# Tuning a nanobody against a lancelet decarboxylase

The target was tryptophan decarboxylase 2-like from the lancelet Branchiostoma floridae, or possibly one domain of it. The binder was a 125-residue nanobody.

Target sequence: MWLPLKMFGVGVFREALKEKLLLARYFHGKLKETGQFELPLEPELSVVLFRATAPPGVNINNFNQQLLDGLNSDGKIFMTPAVLSDQFYLRVCVLCFKAHIDHIDLCFSLIQDKRLYLWESLRSDA

Starting nanobody: QVQLVESGGGSVQAGGSLRLSCAASGSTSGIIHLGWFRQAPGKEREGVAALNTDRGTTYYANSVKGRFTVSLDNAKNTVYLQMNSLKPEDTALYYCAAEVLVGATGRYRLYKMYWGQGTQVTVSA

Co-folded model of the target and the binder:
Amino acid sequence: MWLPLKMFGVGVFREALKEKLLLARYFHGKLKETGQFELPLEPELSVVLFRATAPPGVNINNFNQQLLDGLNSDGKIFMTPAVLSDQFYLRVCVLCFKAHIDHIDLCFSLIQDKRLYLWESLRSDA
Amino acid sequence: QVQLVESGGGSVQAGGSLRLSCAASGSTSGIIHLGWFRQAPGKEREGVAALNTDRGTTYYANSVKGRFTVSLDNAKNTVYLQMNSLKPEDTALYYCAAEVLVGATGRYRLYKMYWGQGTQVTVSA
Repeated sequence: MWLPLKMFGVGVFREALKEKLLLARYFHGKLKETGQFELPLEPELSVVLFRATAPPGVNINNFNQQLLDGLNSDGKIFMTPAVLSDQFYLRVCVLCFKAHIDHIDLCFSLIQDKRLYLWESLRSDA
Repeated sequence: QVQLVESGGGSVQAGGSLRLSCAASGSTSGIIHLGWFRQAPGKEREGVAALNTDRGTTYYANSVKGRFTVSLDNAKNTVYLQMNSLKPEDTALYYCAAEVLVGATGRYRLYKMYWGQGTQVTVSA
């Protein structure tokens, strides 16, 4: 058995996992309340899937691909793609963060800022 | 904080016209985008037409360019969608949407998108 589990017991490990699930539900809730995103699944693990509503004239899969790429290239947060039934989603895994509520709030604000930027900029390219 | 009430939906034959209206009420001073989305049965919701309320810049789906016109009456906070040369493929539930700057926390801006209940448009062959 891994040494931290022997020293702190299964209870400490279980509480750490429970915290990550609560943070994933918090993040999911913040996205949902904006009305700006589609969330296909409730967070059952420490994973949140979402995609942003695209402006008229912009393909929603392309918009969300560019949202993912823009956020990752800024280097402040990291997300991965997920494709479900030919629909492109952004995937956040809270287990991959030293996640506190302030890190989740930063992630949320960065997503909102990039989304608005792309709404204005991609529309002008269409 | 923002309520959206759509009207003007109905049934029309192909080639016909309809005009949709959406009245925005409540905390409307923060509205930055206002427009229309649609969803047909078995299809994903898609953007139809929208405008930036400050600049007046308009957005259109390629499938509706030249046939649909979005416009805004600033005095009444009402967005319109004039739909001409309607096709059966335009049959959908049409939603009004408003994107609103609702606040700020430090340097972070908070935005929300509000949705109407939708108005049905049915175009028969």

The site on the target included a helix running through Q112, L116 and W119, a neighboring stretch around T34 and Q36, and a loop carrying P56. Residues are numbered sequentially along each chain, without an antibody numbering scheme.

All structures and binding outcomes here were computed, and none was measured. The starting nanobody served as the first lead.

## 1. Y59→E

Given Y59→E in CDR2, the binder was predicted to bind far worse, and the substitution was dropped. The tyrosine had rested against target P55, P56 and R123 and hydrogen-bonded to E120, whereas the variant had no reliable docked position. Glutamate removes the ring and brings negative charge near target E120, and either change may have hurt.

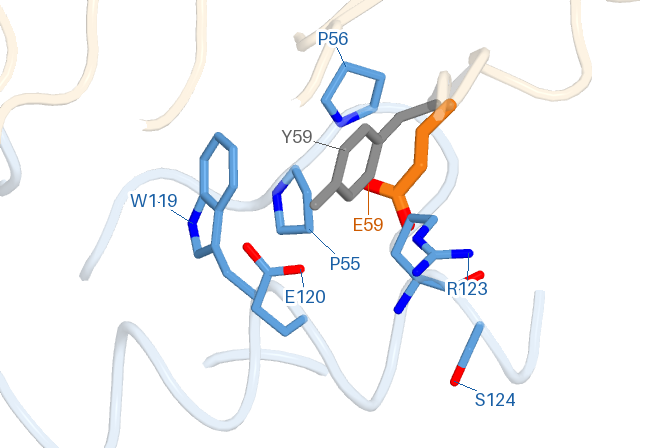
Y59→E overlaid on the earlier pose near target P56, E120 and R123, with the old side chain gray, the new one orange and target residues blue. Here and below, any dashes link polar atoms that lie close in one sampled model; the text counts only contacts that most of the models share.

## 2. Y59→K and Y111→P

When Y59→K and Y111→P were modeled, the complex was greatly destabilized, with no dependable pose. Binder Y111, in CDR3, had lain against target Q112 and L116 and made a backbone hydrogen bond to Q112. Proline constrains the backbone and neither replacement is aromatic, but their effects could not be separated. The lead stood.

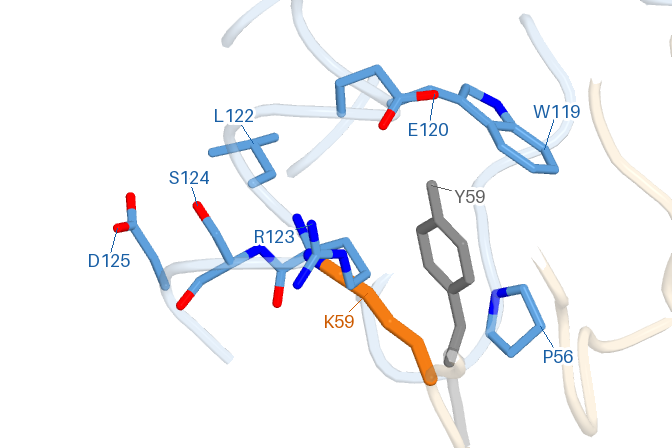
Y59→K overlaid on the earlier pose near target P56, E120 and R123.

## 3. E99→R and Y111→K

All told, the variant with E99→R and Y111→K was expected to bind much more weakly and was discarded. Binder E99, in CDR3, had formed a salt bridge with target R115 and a hydrogen bond with Q36. No convincing complex emerged, perhaps because two new positive charges faced R115, or because the Y111 ring was gone.

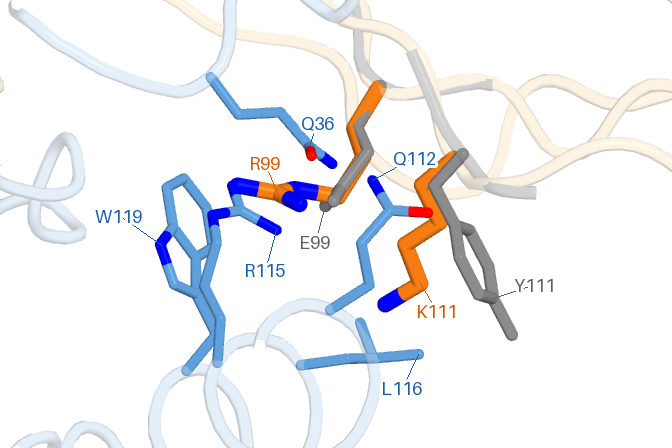
E99→R and Y111→K overlaid on the earlier pose near target Q36, Q112, R115 and L116.

## 4. I32→L and E99→L

The pair I32→L and E99→L sharply weakened predicted affinity and was not kept. Binder I32, in CDR1, had touched target L116, and the variant could not be placed with confidence. Leucine is a mild change from isoleucine but cannot replace the salt bridge of binder E99, making that position the likelier, though unproven, cause.

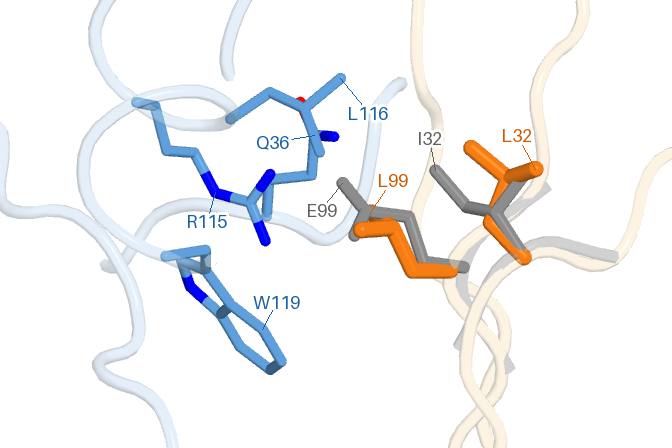
I32→L and E99→L overlaid on the earlier pose near target Q36, R115 and L116.

## 5. Y111→E

Y111→E came out as probably far looser than the current lead, which stayed. This substitution alone was enough to leave the pose uncertain. Glutamate can still make backbone hydrogen bonds, so the result pointed to the side chain: hydrophobic target L116 presumably suits a ring better than a charge.

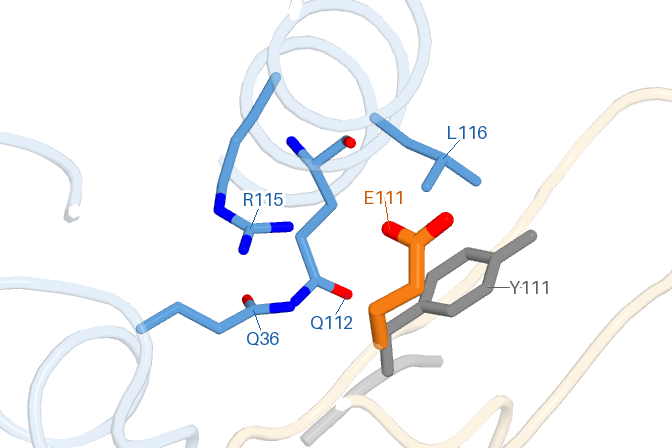
Y111→E overlaid on the earlier pose near target Q112, R115 and L116.

## 6. K112→N

With K112→N in CDR3, the binder was expected to bind about as well as before, so the lead was unchanged. Asparagine touched target T34 as lysine had, suggesting the charge was dispensable. Elsewhere, binder I32, N52 and Y59 lost contacts with target L116, E120 and P55, respectively, at no evident cost.

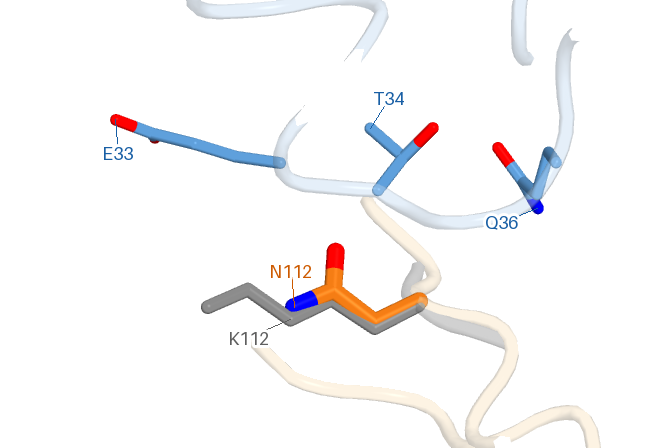
K112→N beside target E33, T34 and Q36.

## 7. K112→P

Modeling K112→P destabilized the complex, and it was set aside. Proline only grazed target T34 and Q36. New contacts elsewhere, including a backbone hydrogen bond from binder Y111 to target Q36, did not compensate. Since asparagine was tolerated, proline's rigidity may have been the trouble, right beside the backbone bond between binder M113 and target T34.

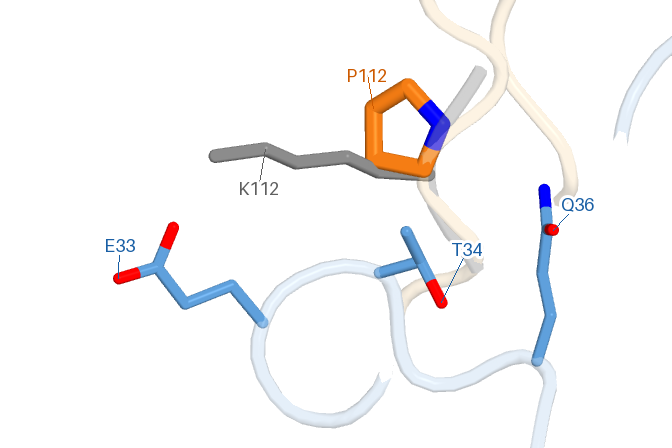
K112→P beside target E33, T34 and Q36.

## 8. L110→W and K112→E

The variant combining L110→W and K112→E in CDR3 was predicted to bind far more weakly and went no further. Binder L110 had leaned on target F108, and binder K112 on target T34, but now no trustworthy pose was found. Tryptophan may have been too bulky, or glutamate may have been repelled by target E33.

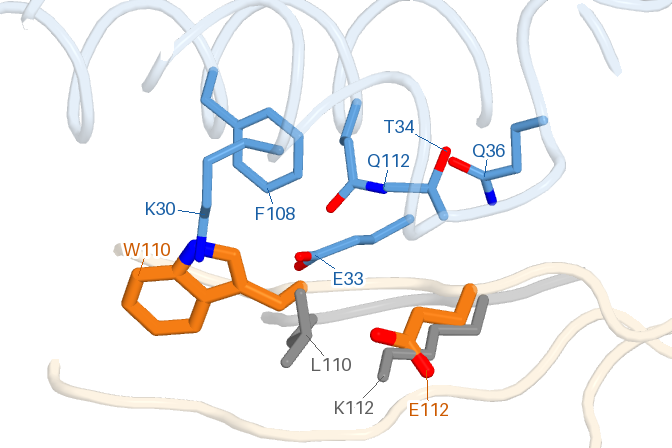
L110→W and K112→E near target E33, T34 and F108.

## 9. N52→G and L110→G

Together, N52→G and L110→G left predicted affinity roughly as it was, and neither was adopted. Binder N52, in CDR2, and Y59 both lost their hydrogen bonds to target E120. Binder G110 gave up target F108 and merely brushed Q112. These contacts apparently contributed little, unless the two substitutions offset each other.

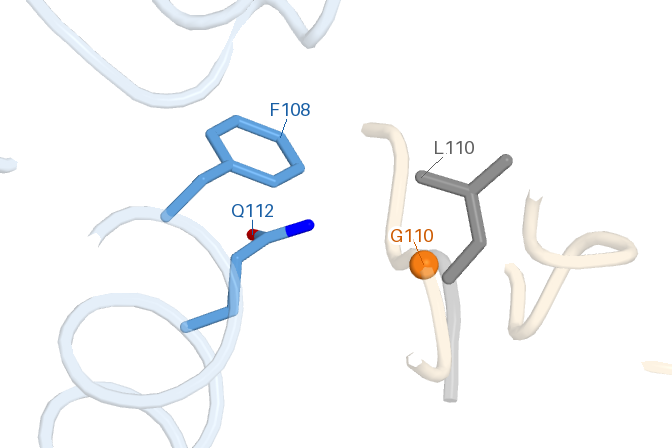
L110→G near target F108 and Q112.

## 10. Y59→W and Y111→E

Y59→W with Y111→E looked much looser than the current lead in the prediction and was rejected. With no credible pose, neither tyrosine's contacts could be traced in its replacement. Y111→E had done this by itself, so the variant said little about tryptophan at binder position 59.

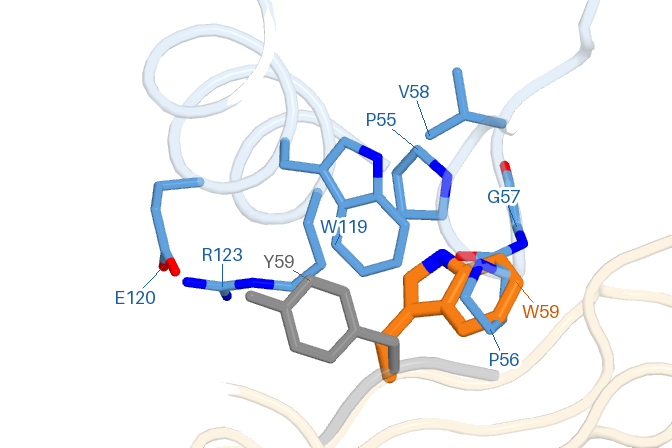
Y59→W overlaid on the earlier pose near target P55, P56, E120 and R123.

## 11. T53→V

Given T53→V in CDR2, the binder was predicted to bind better, and this variant became the current lead. Neither threonine nor valine made consistent contact with the target, but nearby binder R55 gained a salt bridge to target E120. Swapping a hydroxyl for a methyl may have helped indirectly by repositioning the loop.

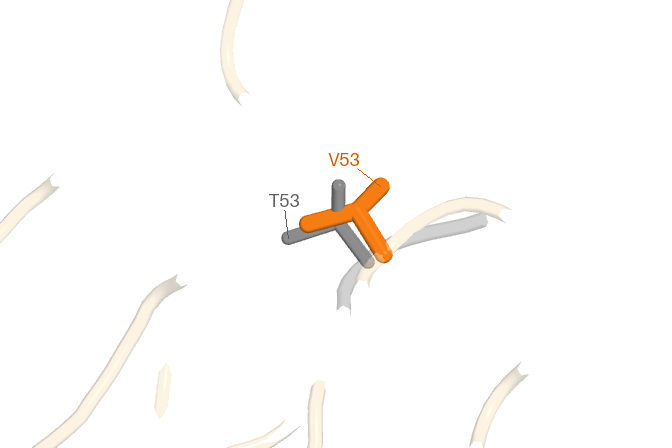
T53→V, with no target residue close enough to be drawn.

## 12. N52→Y and Y108→H

When N52→Y and Y108→H were modeled on the new lead, the complex was stabilized, and both were carried forward. Binder Y52 traded asparagine's hydrogen bond to target E120 for packing against E120 and R123. In CDR3, binder H108 kept tyrosine's contact with target S109, gave up L106 and added a hydrogen bond to D113.

Binder Y111 also gained a backbone bond to target Q36 while losing its packing with Q112, and binder Y59 lost target P56. The larger ring at 52 or the new polar partner at 108 could each explain the gain.

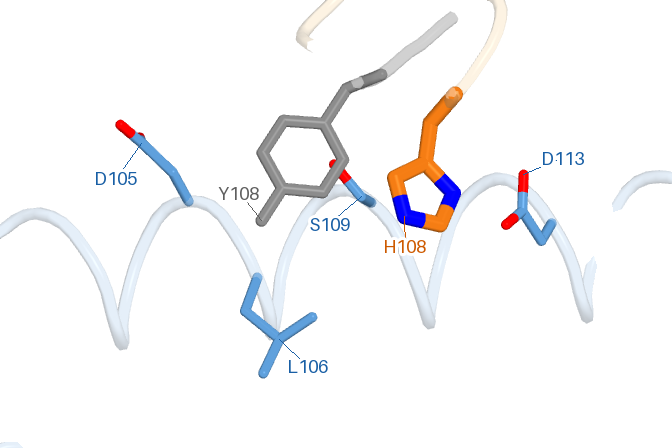
Y108→H near target L106, S109 and D113.

## 13. H33→I and K112→P

All told, the variant with H33→I and K112→P was expected to bind much more weakly, leaving the lead in place. Binder H33, in CDR1, had sat against target W119, and binder K112 against target E33 and T34. The variant had no well-defined pose. Proline had already hurt by itself and was the natural suspect, though isoleucine's share was unknown.

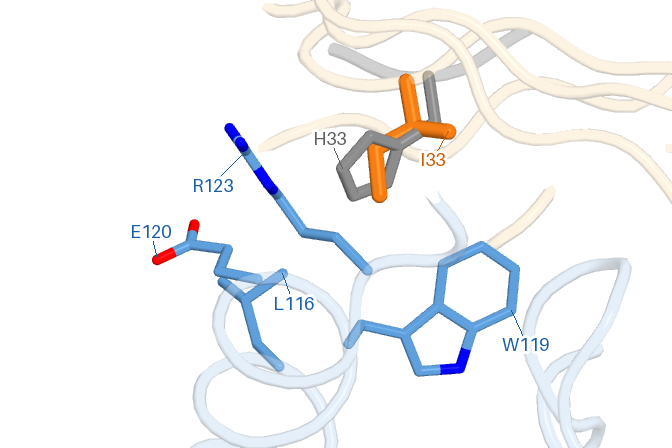
H33→I near target L116, W119 and E120.

## 14. H33→N and H108→N

Combining H33→N and H108→N greatly weakened predicted affinity, and both were dropped. Binder N33 scarcely reached target W119, while binder N108 only skimmed target S109 and lost the bond to D113. Asparagine was perhaps too small at one or both positions. Binder L110 regained target F108 and binder R55 moved away from the like charge of target R123, but these changes did not make up the loss.

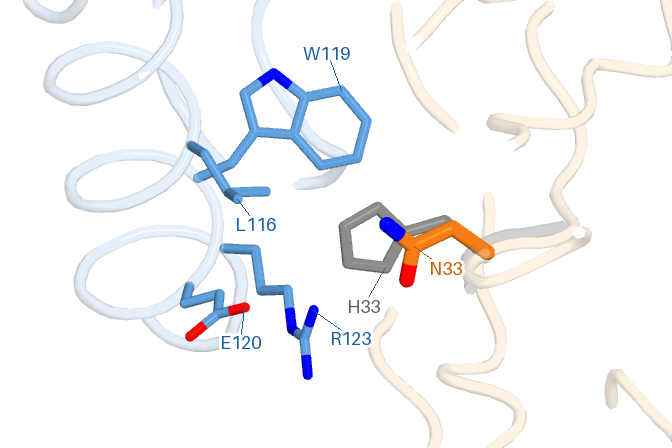
H33→N near target L116, W119 and E120.

## 15. H33→I and D54→R

H33→I with D54→R came out as probably tighter than the current lead and replaced it. Binder I33 kept the contact with target W119, whose indole plausibly suits a hydrophobic neighbor. Binder I32 regained target L116, and binder R55 no longer sat near target R123. Position 54, in CDR2, had no regular target contact before or after. Neither substitution could be credited alone, but isoleucine's tolerance here further implicated proline in variant 13.

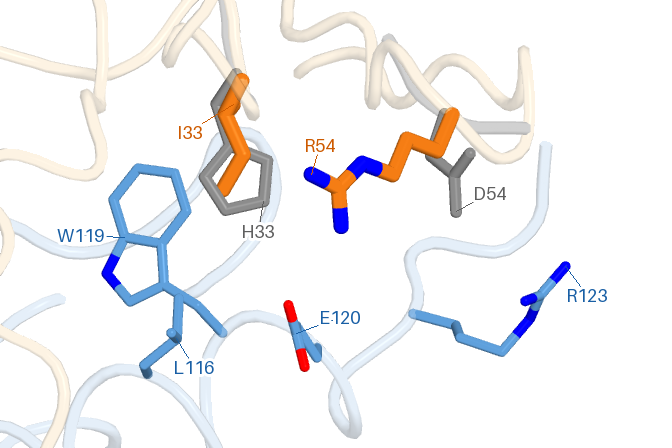
H33→I and D54→R, with target L116, W119, E120 and R123.

## The best design

Variant 15 was best overall, carrying H33→I, N52→Y, T53→V, D54→R and Y108→H. It had a confidently modeled interface and was predicted to bind far better than the start.

Final nanobody: QVQLVESGGGSVQAGGSLRLSCAASGSTSGIIILGWFRQAPGKEREGVAALYVRRGTTYYANSVKGRFTVSLDNAKNTVYLQMNSLKPEDTALYYCAAEVLVGATGRHRLYKMYWGQGTQVTVSA

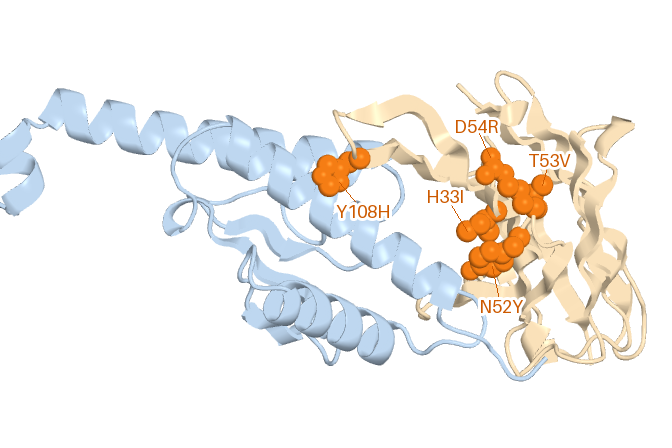
The final complex, with the target pale blue, the binder pale orange and side chains that differ from the start as orange spheres.

## What this target wants

The predictions favored hydrophobic and aromatic cover for the target's helix. Binder I33, F37, Y52 and M113 surrounded target W119, while binder I32 and Y111 met target L116. Tyrosines at binder 59 and 111 had the clearest support, since replacing either alone with glutamate was very costly.

Around that patch, the favored design paired binder E99 with target R115 and Q36, and binder H108 with target D113. Binder M113 and W115 hydrogen-bonded to the target backbone at T34 and G35. Framework residues E44, R45 and K65 formed salt bridges with target R51, E38 and D125, although their importance went untested. Valine at binder 53 helped without direct contact.

The predictions argued against glutamate at binder 59 or 111 and proline at 112, where lysine or asparagine served. Evidence from paired substitutions also cautioned against removing the acid at 99, putting asparagine at both 33 and 108, or combining tryptophan at 110 with glutamate at 112.